Student: The target is a FeoA domain protein from Actinomycetes: MSTTTTEPTPLSLLRRGQRGRVTAVTEERGSQLARRLVDLGLEPGREVLVGRRAPLGDPTTYTVADYCLSLRRREAALVMVEVLA

The starting minibinder is: GYEKLEIDGVELVIEPLSENTKVAIFRTGDSINRIYLEKEPEPNFKPKNLTPEPDLDMSDEDFKLALSIFSKVIEEVKAQQ

Predicted complex (target, then binder):
Amino acid sequence: MSTTTTEPTPLSLLRRGQRGRVTAVTEERGSQLARRLVDLGLEPGREVLVGRRAPLGDPTTYTVADYCLSLRRREAALVMVEVLA
Amino acid sequence: GYEKLEIDGVELVIEPLSENTKVAIFRTGDSINRIYLEKEPEPNFKPKNLTPEPDLDMSDEDFKLALSIFSKVIEEVKAQQ
Repeated sequence: MSTTTTEPTPLSLLRRGQRGRVTAVTEERGSQLARRLVDLGLEPGREVLVGRRAPLGDPTTYTVADYCLSLRRREAALVMVEVLA
Repeated sequence: GYEKLEIDGVELVIEPLSENTKVAIFRTGDSINRIYLEKEPEPNFKPKNLTPEPDLDMSDEDFKLALSIFSKVIEEVKAQQ
């Protein structure tokens, strides 16, 4: 028997059709980039649905609230989420 | 030609990408910004048909302009839904 523990996961690791709730945007690549991702709607508490990946493997489309946002893997990796069912 | 739109002095060129998709392309500084526009599978309440693809390596001034343009395009699409 295992105890289920919710652990933050980079948004870039979620697959198409999965949903996550943003917990934080990391500043490992600078506070400006993190602020820009928040300004684009990736703020704590926001639900994100993972969409299609472009044919070349990057970027991936994410549904954020009532619009979509195309992010490259290196950008999505900065967005930490709690994986939802 | 091309379908064109101007927002805040910035020209957006609208090009067909496929039967169901167009792309709006505009410059801020040396960066190229894209917004993908997909045909609605349903007639109403689908603002999710619009997908900005930001370039997050631009200057603060250029990013603020691009964000403003993304926001205005999103608002116009919502108003048309």

All structures and binding outcomes here are computed predictions, with nothing measured. What happens when the binder takes L67A and I74W together?

Tutor: A large predicted loss. Both sit in the binder's helix, where L67 grazes target D39 and L40, and I74 rests against target Y67. The mutant cannot be placed reliably on the target. Alanine may leave a gap and tryptophan may crowd its neighbors, but their effects can't be separated. The start remains our reference, the best design so far.

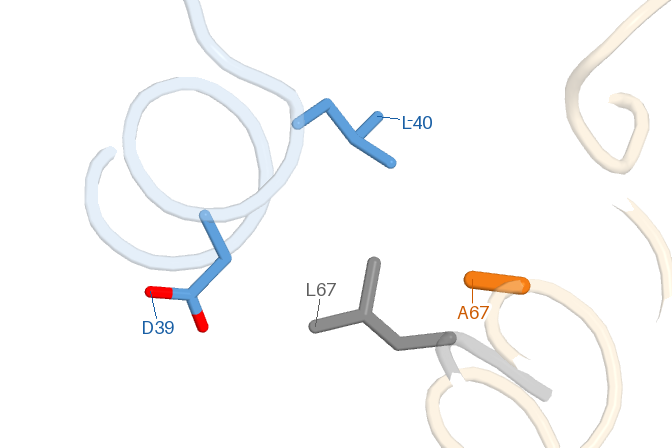
L67A near target D39 and L40, with the old side chain gray, the new one orange and target residues blue. Each close-up shows one of several predicted models, with close polar atoms joined by dashes; the text goes by what most predictions agree on, which may be fewer bonds.

Student: What about E76L, in the same helix?

Tutor: It is predicted to be very harmful. Binder E76 has no lasting contact with the target, and the mutant's placement is uncertain, so the contacts don't explain this result.

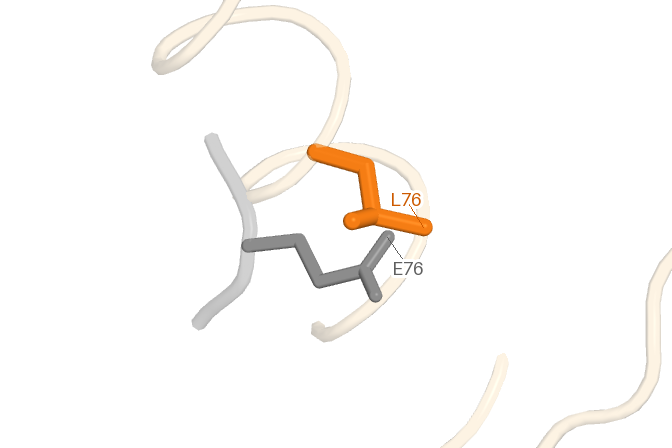
E76L, with no target residue close enough to draw.

Student: And reversing a charge with K78E?

Tutor: That is a predicted loss. K78, on the binder's helix, forms a salt bridge with target D66. No dependable complex emerges for the mutant, but glutamate would presumably turn that attraction into repulsion.

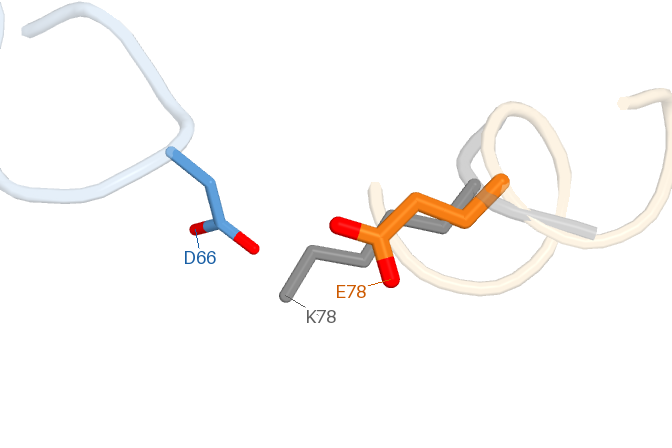
K78E laid onto the reference pose, beside target D66.

Student: How does L67Q fare?

Tutor: The swap is predicted to be harmful. Leucine lightly touches target D39 and L40, while the mutant has no clear binding position. Even this marginal spot may prefer a nonpolar side chain to an amide that needs hydrogen-bond partners.

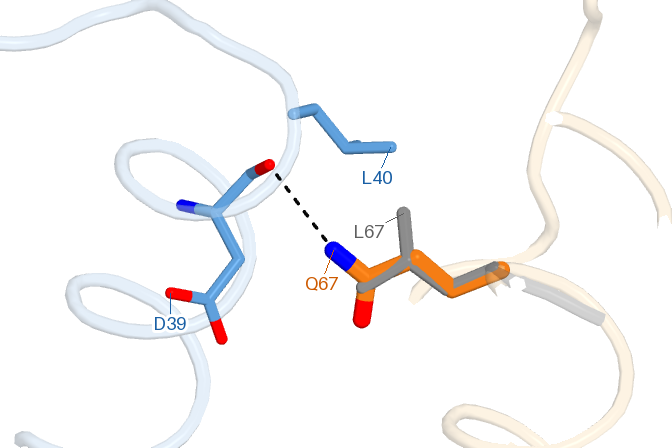
L67Q beside target D39 and L40.

Student: What does L56F do?

Tutor: It brings a large predicted loss. From a binder loop, L56 nestles among target L33, L37, L40 and E75, and makes a backbone hydrogen bond to target R36. The mutant's fit is unresolved. Phenylalanine is hydrophobic too, so the likely problem is a rigid ring too bulky for this space.

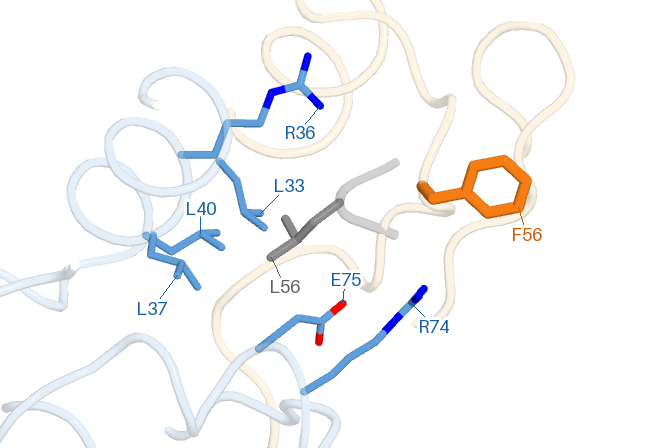
L56F laid onto the reference pose, among target L33, R36, L37, L40, R74 and E75.

Student: And T51Y?

Tutor: Very harmful, by prediction. T51 lies on a binder strand against target C68, L69 and S70. With tyrosine, no trustworthy arrangement appears. Threonine is compact and suits strands, whereas a large ring may hold the two backbones apart.

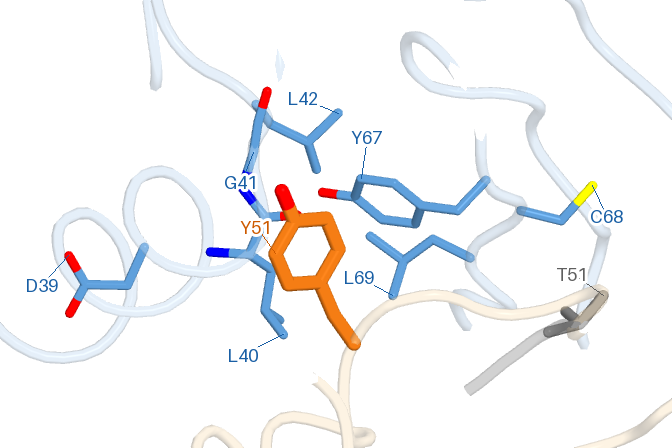
T51Y laid onto the reference pose, near target residues including L40, Y67, C68 and L69.

Student: What comes of I74V?

Tutor: A predicted loss. Isoleucine leans on target Y67, and the valine mutant lacks a well-defined placement. Being one carbon smaller, valine may cover the ring less well, and it is also less suited to a helix.

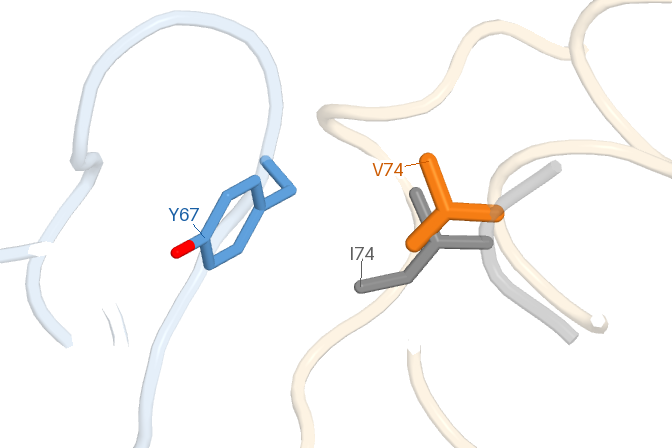
I74V beside target Y67.

Student: Suppose K48E and D55T come together?

Tutor: The pair is predicted to be very harmful. Both are in binder loops. K48 touches target D66 and shares a backbone hydrogen bond with it, while D55 has no consistent partner. Glutamate might repel target D66, but the mutant's position is uncertain and neither swap is isolated.

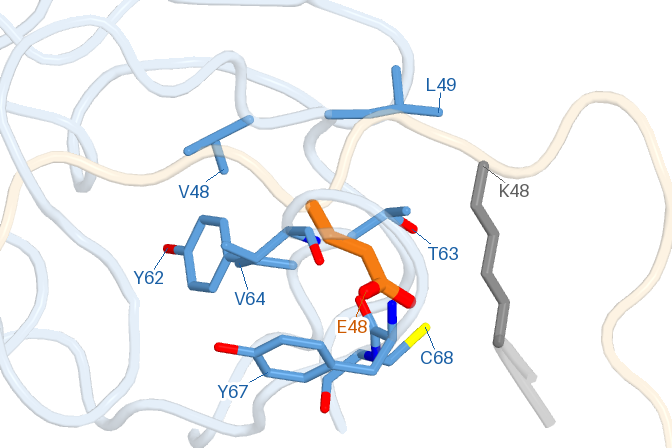
K48E laid onto the reference pose, near target residues including L49, T63, Y67 and C68.

Student: And K48L alone?

Tutor: It is predicted to be harmless, with no real gain, so the reference stays. Leucine loses the backbone hydrogen bond but lies against target D66 and Y67. Binder K78 also settles against D66, and binder P52 replaces P54 against target L69. A positive charge at position 48 seems dispensable.

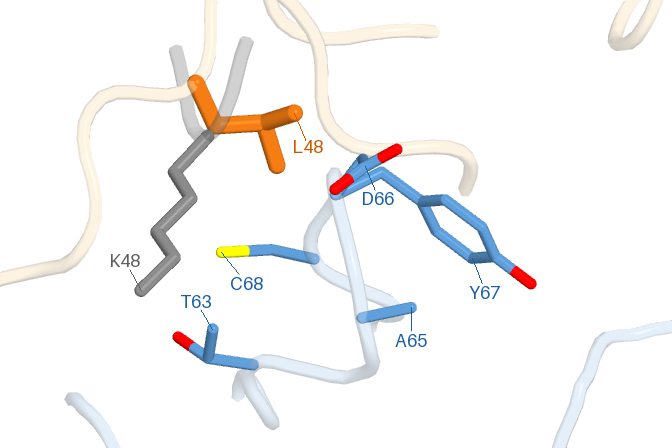
K48L among target T63, A65, D66, Y67 and C68.

Student: What about D57G?

Tutor: The prediction is essentially unchanged, and the swap isn't kept. This loop position trades a salt bridge with target R74 for a faint touch on R36. Binder F63 gains contact with target D39, and target L69 again passes from binder P54 to P52. The bridge may be worth little, or these shifts may offset its loss.

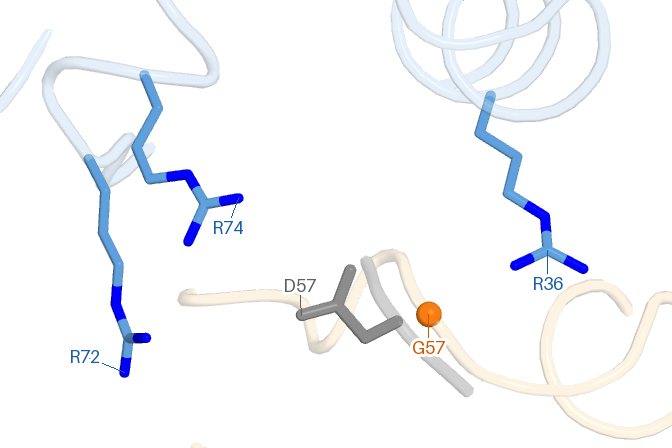
D57G near target R36, R72 and R74.

Student: How about F63A?

Tutor: The predicted loss is large. F63 extends from the binder's helix onto target R36 and L40, and the mutant cannot be positioned with confidence. A ring can cover both leucine and the hydrocarbon stretch of arginine, which alanine's methyl group probably cannot reach.

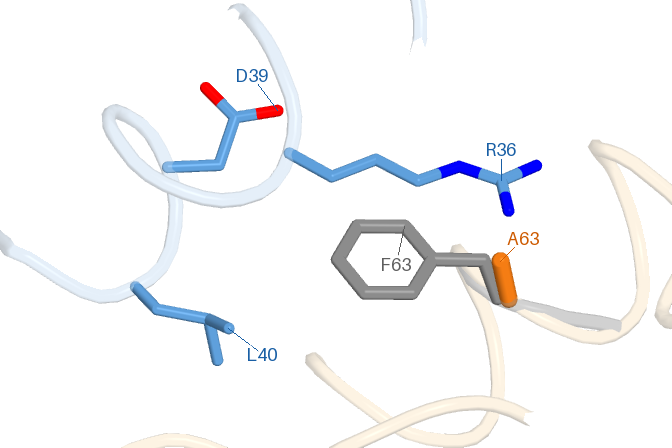
F63A laid onto the reference pose, by target R36, D39 and L40.

Student: What do P54V and S59P do together?

Tutor: They give a predicted gain, and this mutant becomes the reference. Both are loop swaps. P54 touches target L40 and L69, whereas valine has no persistent contact here. S59 makes a backbone hydrogen bond to target R36, which proline only brushes. Binder P52 also loses its backbone bond to target S70, binder E53 leaves S70, and binder L56 leaves target L40. These losses don't explain the gain. Moving a proline may favor a useful loop shape, but neither swap can take the credit alone.

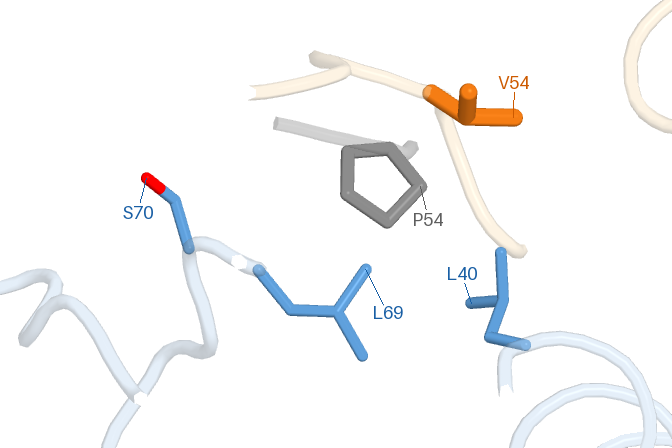
P54V near target L40, L69 and S70.

Student: On that reference, what does F63Y do?

Tutor: It is predicted to be harmful. Tyrosine keeps target R36 but loses L40. Binder P52 and L56 regain their lost contacts, yet binder K48 and L50 lose backbone bonds to target D66 and C68, and binder L67 leaves target D39. Accommodating the hydroxyl may shift the whole binder.

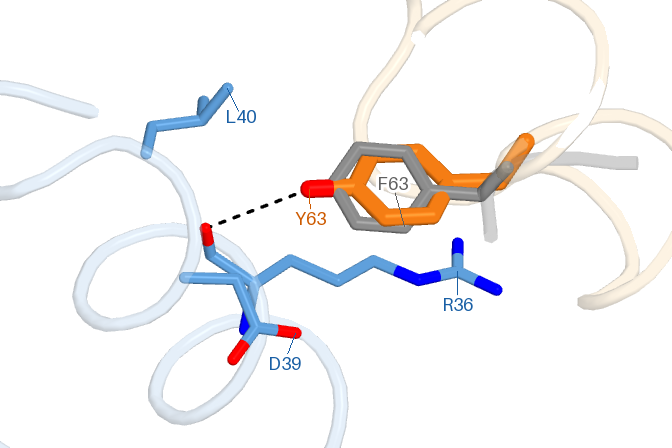
F63Y beside target R36, D39 and L40.

Student: And F63D?

Tutor: That gives a large predicted loss. Aspartate could in principle pair with target R36, but no reliable complex emerges. A short, charged group seems a poor substitute for a ring covering target R36 and L40.

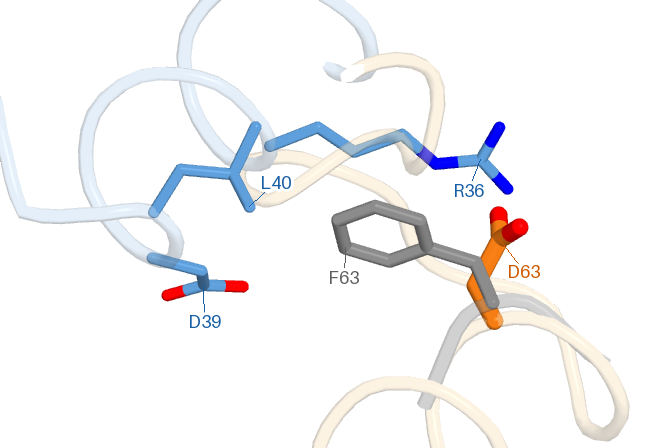
F63D laid onto the reference pose, by target R36, D39 and L40.

Student: What happens with L67P?

Tutor: Predictions make it very harmful. In this reference, L67 rests on target D39, and the mutant's placement is unresolved. Proline removes leucine's nonpolar reach and, lacking a backbone NH, probably distorts the helix too.

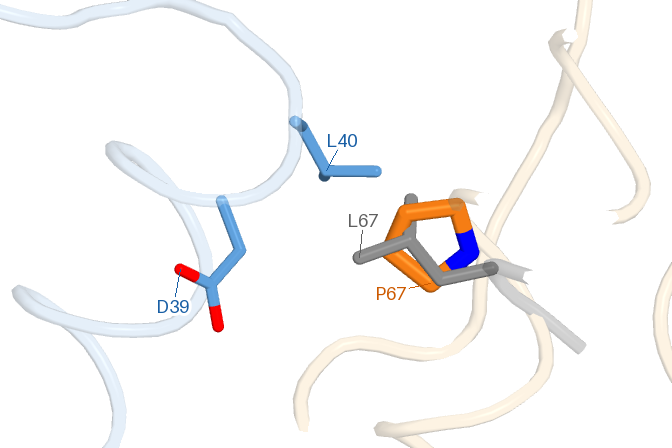
L67P beside target D39 and L40.

Student: What about P52L?

Tutor: A large predicted gain makes this the new reference. On the binder's strand, proline only touches target L69. Leucine keeps that contact and adds backbone hydrogen bonds with target C68 and S70, while binder E53 returns to S70. Leucine supplies the backbone NH that proline lacks, which likely lets the strands pair more fully.

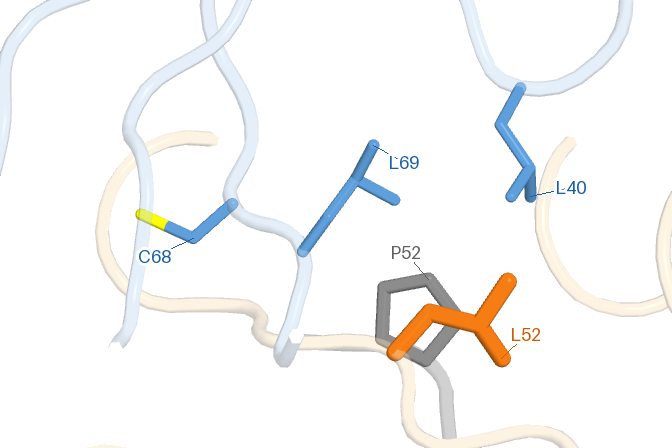
P52L near target L40, C68 and L69.

Student: And D57R with F63D?

Tutor: Together they are predicted to be very harmful. Binder D57 skims target R36, while arginine there finds no regular partner. D63 forms a salt bridge with R36 and still touches target L40. Other contacts appear, including a bridge from binder E53 to target R72, but binder K48 and L50 lose their backbone bonds, and binder L56 loses target L37. F63D alone is harmful in the earlier prediction, so it is the likelier cause.

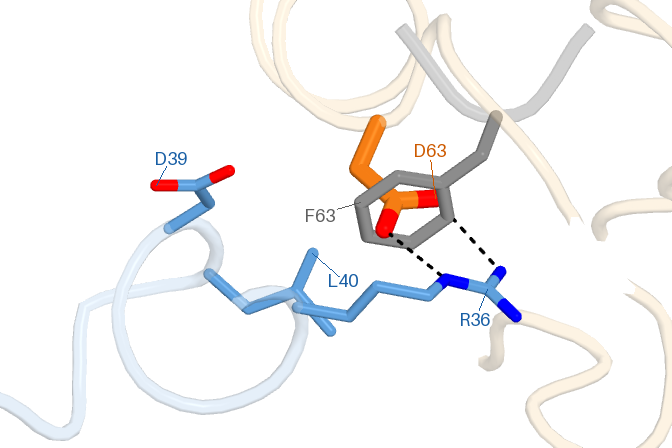
F63D beside target R36, D39 and L40.

Student: How does I74L fare?

Tutor: It is predicted to be helpful and is carried forward. Both side chains lie against target Y67, so the contacts don't reveal why. Leucine favors helices more than isoleucine or valine does, and its shape may meet the ring better.

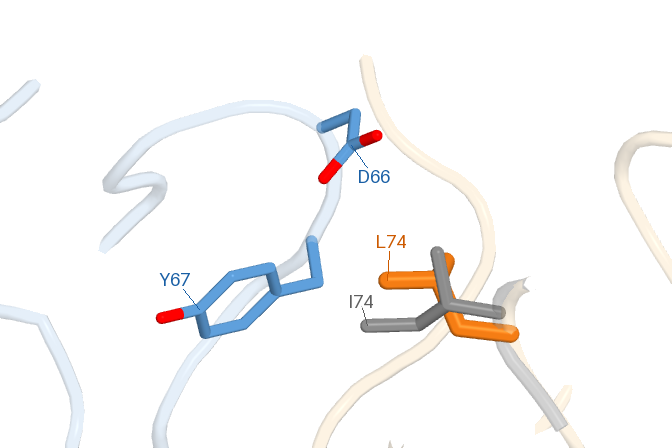
I74L beside target D66 and Y67.

Student: Which design is best overall?

Tutor: The one carrying P52L, P54V, S59P and I74L, a large predicted gain over the start with a confidently modeled interface: GYEKLEIDGVELVIEPLSENTKVAIFRTGDSINRIYLEKEPEPNFKPKNLTLEVDLDMPDEDFKLALSIFSKVLEEVKAQQ

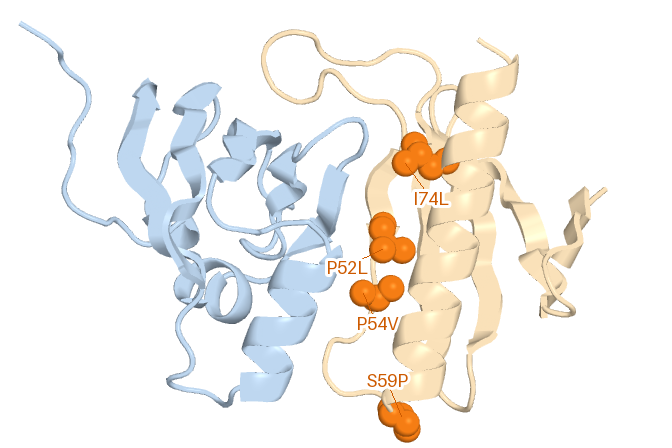
The final complex, with the target pale blue, the binder pale orange and side chains that differ from the start as orange spheres.

Student: What does this target want from a binder?

Tutor: The predictions favor a binder strand whose L50 and L52 make backbone bonds along target C68 and S70, with compact threonine at 51 and no proline at 52. They also favor well-fitted nonpolar side chains: binder L56 against target L33, L37 and L40, binder F63 across target R36 and L40, binder L67 by target D39, and binder L74 joining F70 on target Y67.

Among charges, they favor lysine at binder 78 opposite target D66. Binder D60 and E42 also bridge to target R36 and R52, though no swap tests them. Binder position 48 tolerates leucine and 57 tolerates glycine, while V54 and P59 are supported only as a pair.

The predictions argue against bulky rings at binder 51 or 56, small or polar replacements at 63, glutamine or proline at 67, valine at 74, leucine at 76 and a negative charge at 78.